What a minibinder needs to bind a bacterial NTF2 family protein

The target is a bacterial protein of the nuclear transport factor 2 (NTF2) family, possibly one domain of a longer chain. The site spans several strands, an adjacent helix and nearby loops.

Target sequence: MDELTVLLDKQAIKEVTDLFSTLDDEKAVAEQMKLLTDDAEITAYMGDSLYSSMRGKADIESTFTRLLGDFDGVYHLNGQLTLNRLTRDEAEGMLYCHVVLVEKQNDKTIIHNNYGRYEDSYVKRDGRWLLRKRTARFTVTDSREQEGAASE

Starting binder, 65 residues: GRRKLTDEELARIARKYGKELAQFAYLQVKNMKNPTKRQKKRAKKALKKLEEAAENDPEFLEEEE

A model of the two together, with the target as the first chain:
Amino acid sequence: MDELTVLLDKQAIKEVTDLFSTLDDEKAVAEQMKLLTDDAEITAYMGDSLYSSMRGKADIESTFTRLLGDFDGVYHLNGQLTLNRLTRDEAEGMLYCHVVLVEKQNDKTIIHNNYGRYEDSYVKRDGRWLLRKRTARFTVTDSREQEGAASE
Amino acid sequence: GRRKLTDEELARIARKYGKELAQFAYLQVKNMKNPTKRQKKRAKKALKKLEEAAENDPEFLEEEE
Repeated sequence: MDELTVLLDKQAIKEVTDLFSTLDDEKAVAEQMKLLTDDAEITAYMGDSLYSSMRGKADIESTFTRLLGDFDGVYHLNGQLTLNRLTRDEAEGMLYCHVVLVEKQNDKTIIHNNYGRYEDSYVKRDGRWLLRKRTARFTVTDSREQEGAASE
Repeated sequence: GRRKLTDEELARIARKYGKELAQFAYLQVKNMKNPTKRQKKRAKKALKKLEEAAENDPEFLEEEE
């Protein structure tokens, strides 16, 4: 591949994975599914513990709808993306992330900080990059009650 | 008697019975080095919710005795 094509592909892949996270924050799950292949798989670990394993768009959509519905706030900050393979129509890489989940319980607000990385596979279909497989590993987690968040 | 459920089993229970928030709360504390007493209590309640959701489900109620 020529240098311009490689640059455009890298940029497009970064945009897809960042948009996926942005749509997560907006709880726009139906729009998120458009960034996946039909046979996409998403697996998530918290430490060494399996949290979720989803196969196919329908499974991912229903699971994300329930998960995001349980939190009052969702915030992603994505970091460095390193591609270890890039061909004309396939790519693999790792993306670092910080995911904040906000949970309200009665008059308390709990802030969940999850630091991790995504191990991703991507495919290019009809000129568009799509996420085919993601393994999310959240290796550092911290939760705390937000002082002063609740009214009297 | 009752056996300890694996993390994989808890994940399947959470998905089957829509208890992903309880699973999340349990795992958050399990992965803490020094959880507070309040955090431990919440995790224990969360685990109980998962066990209760599957208490009559034969997939998860195997006994050796």

Every structure and binding effect here is a computational prediction, with no laboratory measurement behind it. Each variant is built on the best design so far and compared with it. Mutations are always in the binder.

1. In the Phe24Gln variant, the predicted interaction is greatly weakened. Phe24, on the binder's second helix, sits against the target's Met46, Tyr51, Phe71, Leu101 and His112. Glutamine yields no reliable model of the complex, probably because a flexible polar chain cannot replace a ring in this largely hydrophobic pocket.

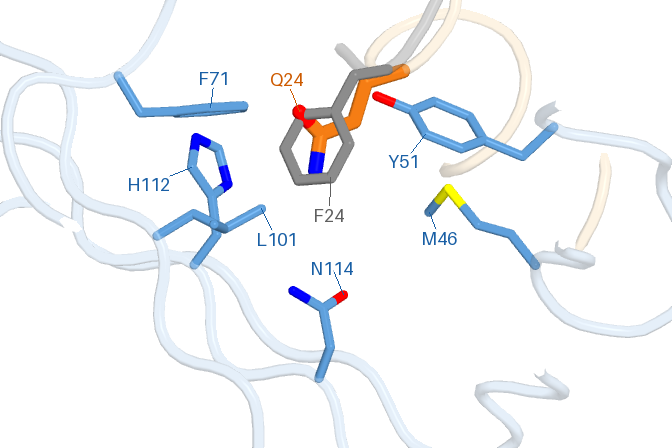
Phe24Gln near the target's Met46, Tyr51, Phe71, Leu101 and His112, with the old side chain gray, the new one orange and target residues blue. Dashes in these pictures mark polar contacts in a single prediction; a bond that most other predictions lack is treated as absent in the text.

2. The binder bearing Glu20Asp is predicted to perform like the starting design. The shorter acid on helix 2 still pairs with the target's Arg66, touches Leu67 and lies near the like-charged Asp70. Binder residues Leu27 and Lys30 lose contact with the target's Ser49, at no apparent cost. Glu20 stays.

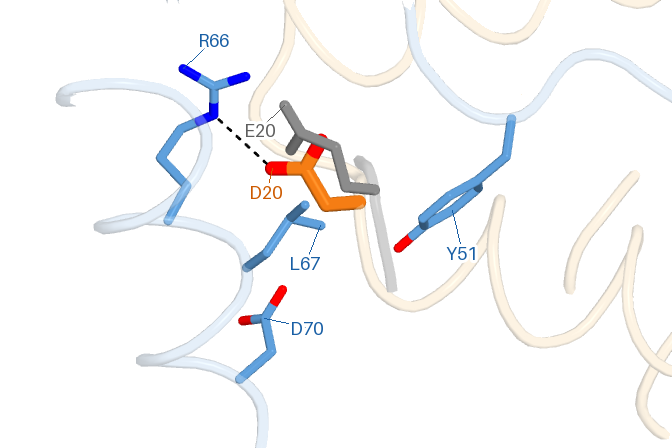
Glu20Asp beside the target's Arg66, Leu67 and Asp70.

3. Phe24Ile seems to hurt predicted binding badly. The ring's pocket contacts give way to a complex that cannot be modelled with confidence. Isoleucine is hydrophobic too, so the pocket probably also needs the reach and flat shape of the ring.

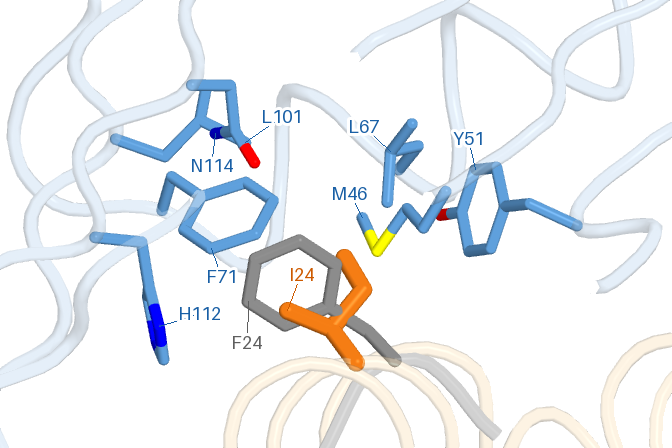
Phe24Ile among the target's Met46, Tyr51, Phe71, Leu101 and His112.

4. Honestly, the Arg38Lys mutant looks like a wash in the predictions. Either basic residue on helix 3 forms a salt bridge with the target's Glu145 while sitting near its positive Lys108. Charge may matter more than shape here, and Arg38 stays.

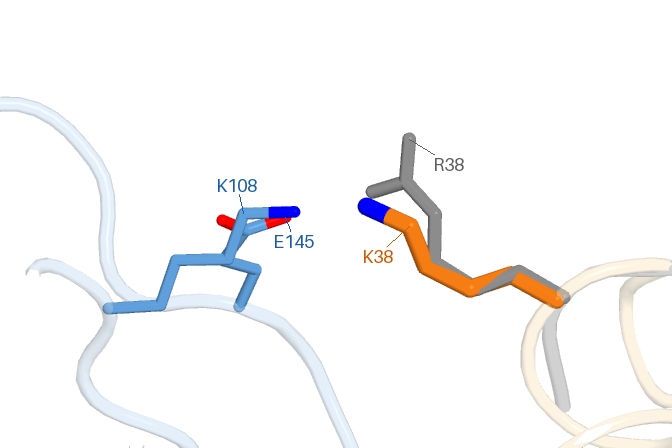
Arg38Lys with the target's Lys108 and Glu145.

5. Under Phe24Glu, Gln28Pro and Arg38Gln together, predicted affinity drops sharply. No dependable pose emerges, so the causes can only be inferred. Glutamate would bury a charge in the pocket, and Gln38 cannot form the salt bridge to the target's Glu145. Proline could distort helix 2, and it removes Gln28's hydrogen bonds to the target's Asn114 and Ser143.

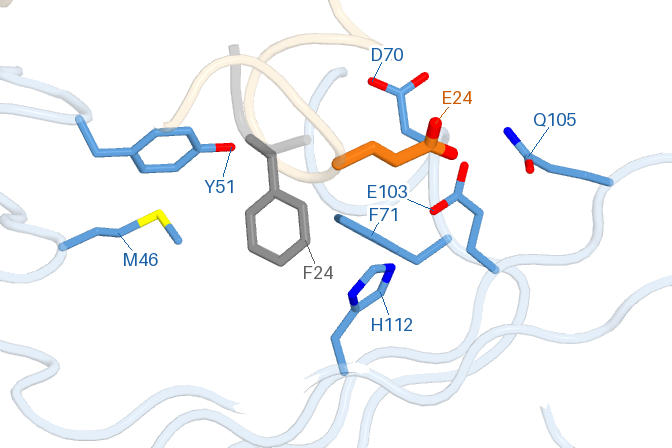
Phe24Glu, with the variant laid onto the earlier design's pose, near the target's Met46, Tyr51, Phe71 and His112.

6. With Leu21Ile in place, the binder is expected to bind worse. Leu21, on helix 2, lies against the target's Asp70, Phe71 and Glu103. Isoleucine keeps the first two but misses Glu103, perhaps because it branches closer to the backbone.

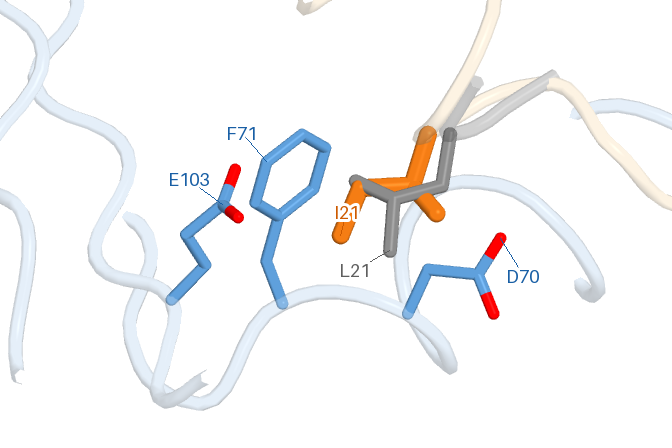
Leu21Ile beside the target's Asp70, Phe71 and Glu103.

7. In the variant combining Phe24His, Lys30Arg and Asn31Glu, the modelled interaction is much weaker. Lys30 and Asn31, late in helix 2, originally hydrogen-bond to the target's Ser49 and Met46 backbone, respectively, and the variant has no trustworthy pose. Histidine's smaller, more polar ring may suit the pocket poorly, but the three effects cannot be separated.

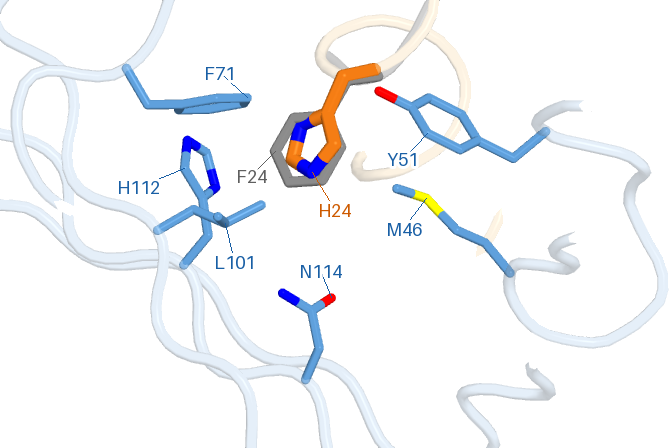
Phe24His among the target's Met46, Tyr51, Phe71, Leu101 and His112.

8. The binder bearing Leu21Lys and Phe24Tyr is predicted to outperform the starting design. Lys21 preserves leucine's packing and adds a salt bridge to the target's Glu103 and a hydrogen bond to its Asp70 backbone. Tyr24 keeps most of the pocket contacts and hydrogen-bonds to the target's Asn114. Both seem to add a polar partner while retaining nonpolar bulk, though neither is tested alone. This becomes the best design so far.

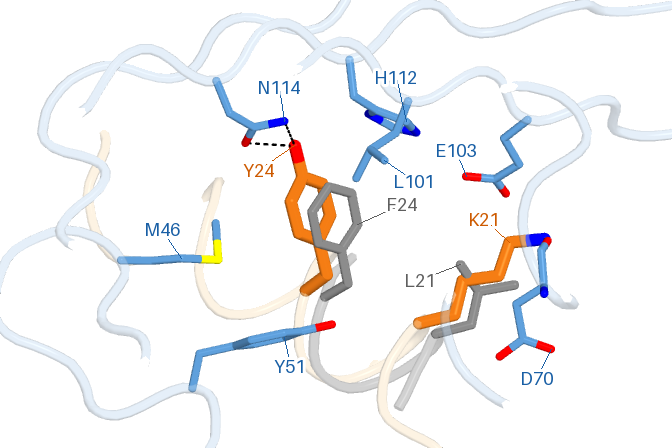
Phe24Tyr and Leu21Lys with the target's Met46, Tyr51, Asp70, Glu103 and Asn114.

9. Tyr24Gln with Gln28Thr seems to cost a great deal of predicted binding. Gln24 still hydrogen-bonds to the target's Asn114 but loses Tyr51 and Leu101. Thr28 trades a hydrogen bond to the target's Ser143 for packing along Thr141 to Ser143, and the binder's Lys21 loses its salt bridge. The Asn114 bond apparently cannot carry the interface by itself.

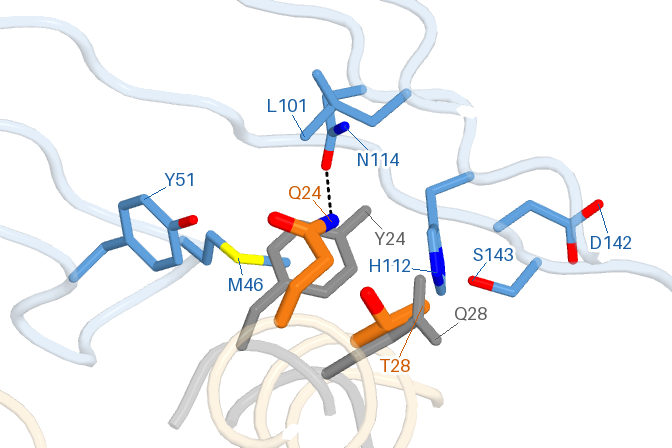
Tyr24Gln and Gln28Thr near the target's Tyr51, Leu101, Asn114 and Ser143.

10. The mutant with Lys19Arg, Lys21Leu and Tyr24Phe looks like a step backward computationally. Position 19, in a binder loop, has no lasting target contact either way. The two reversions keep much of the packing but give up their polar links to the target's Asp70, Glu103 and Asn114, which supports the value of the Lys21 and Tyr24 pair.

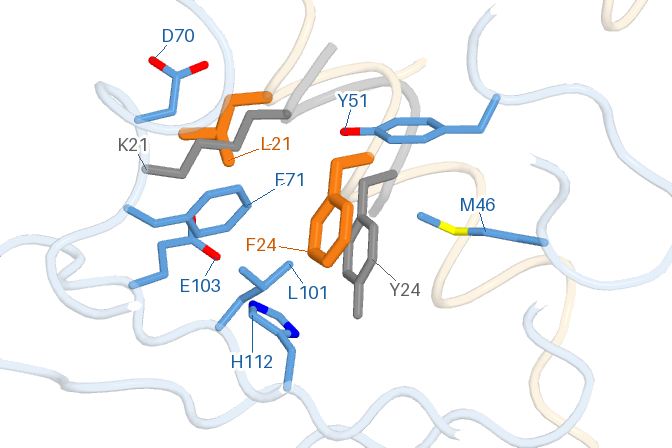
Tyr24Phe and Lys21Leu near the target's Asp70, Phe71, Glu103 and His112.

11. Under Arg15Gln, Gln23Met and Lys49Glu, predicted affinity goes up. On helix 1, Gln15 replaces a salt bridge to the target's Asp59 with a hydrogen bond and keeps its bonds to Ser53 and Arg66. On helix 2, Met23 gives up hydrogen bonds to the target's Leu50 and Tyr51 backbone but still rests on Tyr51. Position 49, on helix 3, stays clear of the target.

The binder's Ala11, Glu20 and Tyr24 gain packing on the target's Tyr51, Thr63 and Phe71, respectively, so a snugger fit may explain the result. No single mutation can be credited, and all three carry forward.

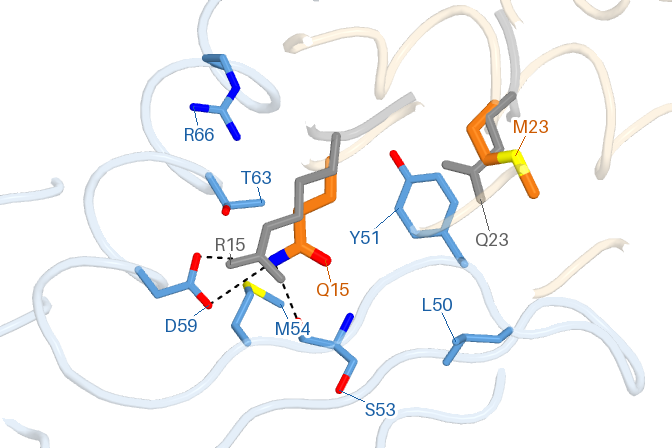
Arg15Gln and Gln23Met with the target's Leu50, Tyr51, Ser53, Asp59 and Arg66.

12. With Ala25Leu in place, the binder is expected to bind better. Ala25, on helix 2, has no consistent target contact, and leucine only grazes the target's Glu103 and His112. The binder's Arg38 regains its salt bridge to Glu145, while its Arg42 loses contact with Gln105. These small shifts do not clearly explain the gain. Leu25 joins the best design so far.

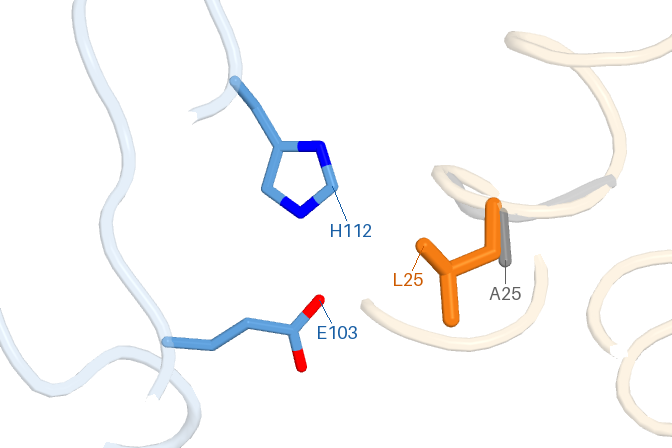
Ala25Leu near the target's Glu103 and His112.

13. In the variant with Gln15Glu, Tyr24Thr and Lys30Leu, the predicted interaction is severely weakened. Of the target's pocket residues, little Thr24 reaches only Tyr51. Glu15 loses the hydrogen bonds to the target's Ser53 and Asp59, and that aspartate may repel it. Position 30 just brushes the target's Ser49 either way, so the first two mutations are the likelier causes.

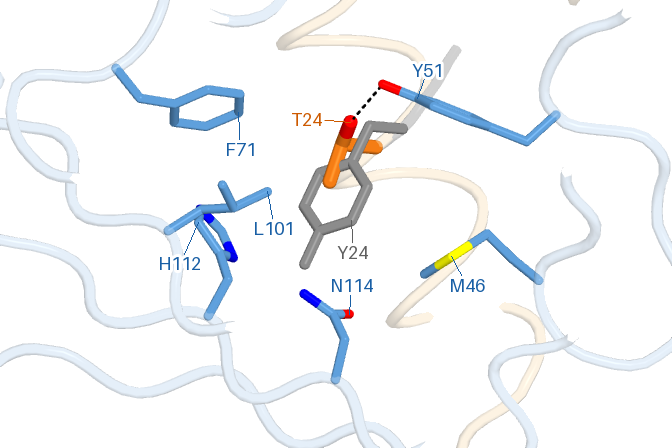
Tyr24Thr among the target's Met46, Tyr51, Phe71, Leu101, His112 and Asn114.

14. The binder bearing Asp7Leu, Ala11Gly and Gln39Asp is predicted to fall far short of the best design so far. On helix 1, Leu7 cannot keep aspartate's hydrogen bond to the target's Ser49, and Gly11 loses most of the packing on Leu50 and Tyr51. On helix 3, Asp39 drops the hydrogen bond to the target's Ser143. Loosening both flanks at once probably adds up.

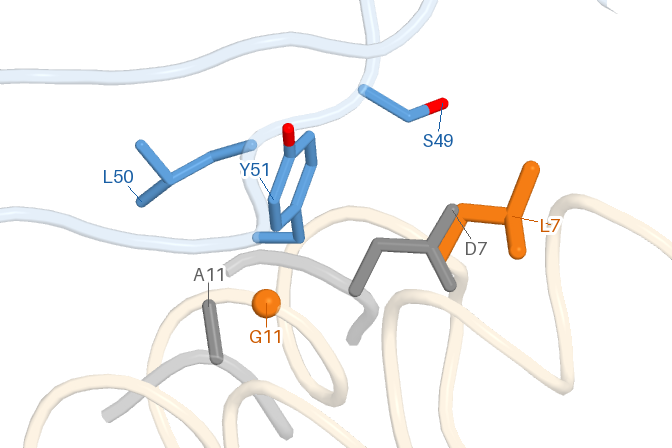
Asp7Leu and Ala11Gly beside the target's Ser49, Leu50 and Tyr51.

15. Met23Val with Gln39Phe seems to hurt predicted binding. Val23 still touches the target's Tyr51, while Phe39 swaps the Ser143 hydrogen bond for packing on Ile110, Ser143 and Arg144. The binder's Gln15, Glu20 and Gln28 each lose a hydrogen bond too. The added packing apparently does not compensate, though either mutation could be responsible.

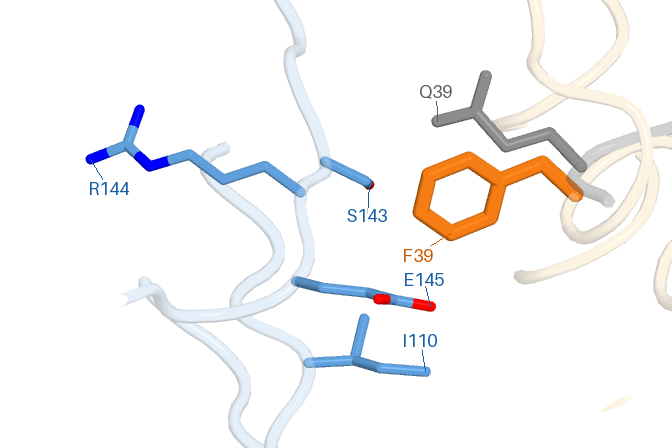
Gln39Phe against the target's Ile110, Ser143 and Arg144.

16. Ala11Gly by itself looks like a step backward in the predictions. Alanine's methyl group nestles against the target's Leu50 and Tyr51, whereas glycine merely skims Tyr51 and may also destabilize helix 1. The loss is smaller than in variant 14, suggesting that Asp7Leu, Gln39Asp or both contributed there.

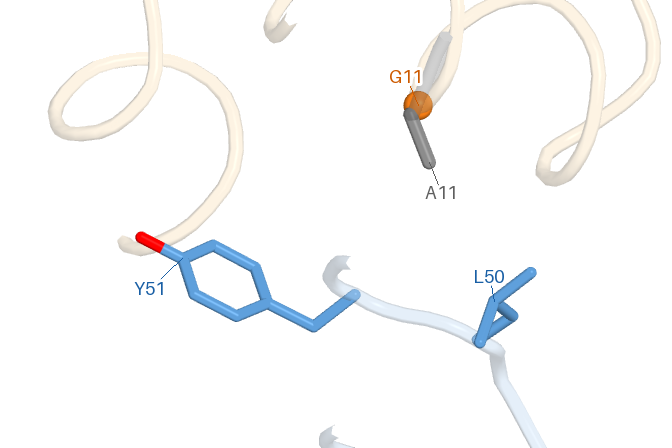
Ala11Gly beside the target's Leu50 and Tyr51.

The best design overall is variant 12, which carries Arg15Gln, Leu21Lys, Gln23Met, Phe24Tyr, Ala25Leu and Lys49Glu. It is predicted to bind far better than the starting design, with a confidently modelled interface.

Final sequence: GRRKLTDEELARIAQKYGKEKAMYLYLQVKNMKNPTKRQKKRAKKALKELEEAAENDPEFLEEEE

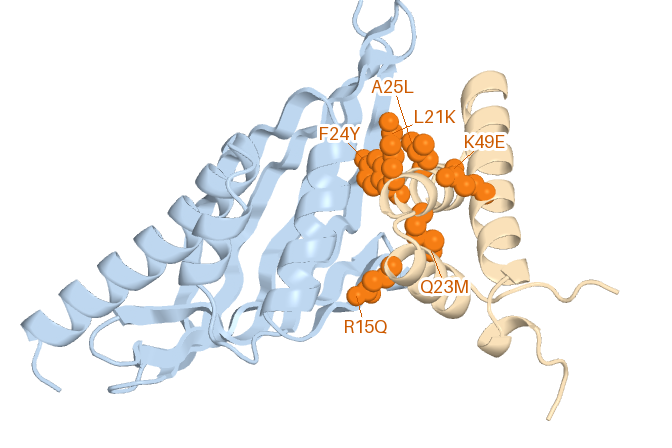
The whole final complex, with the target pale blue, the binder pale orange and side chains that differ from the start as orange spheres.

The predictions favor, above all, a large aromatic side chain at binder position 24, filling the pocket formed by the target's Met46, Tyr51, Phe71, Leu101 and His112. The preferred combination is Tyr24, which also bonds to the target's Asn114, with Lys21 reaching its Glu103. Leucine is favored over alanine at binder position 25.

Around that core, the best model packs the binder's Ala11, Met23 and Leu27 against the target's Tyr51. It uses Asp7, Gln15 and Gln39 for hydrogen bonds to the target's Ser49, Asp59 and Ser143, respectively. Either acid serves at binder position 20, opposite Arg66, and either lysine or arginine at 38, opposite Glu145.

The predictions argue against anything other than phenylalanine or tyrosine among the residues tried at 24, and against isoleucine at 21 and glycine at 11. An acid at 15, proline at 28 and replacements for Asp7 or Gln39 also look risky, although those appear only alongside other mutations.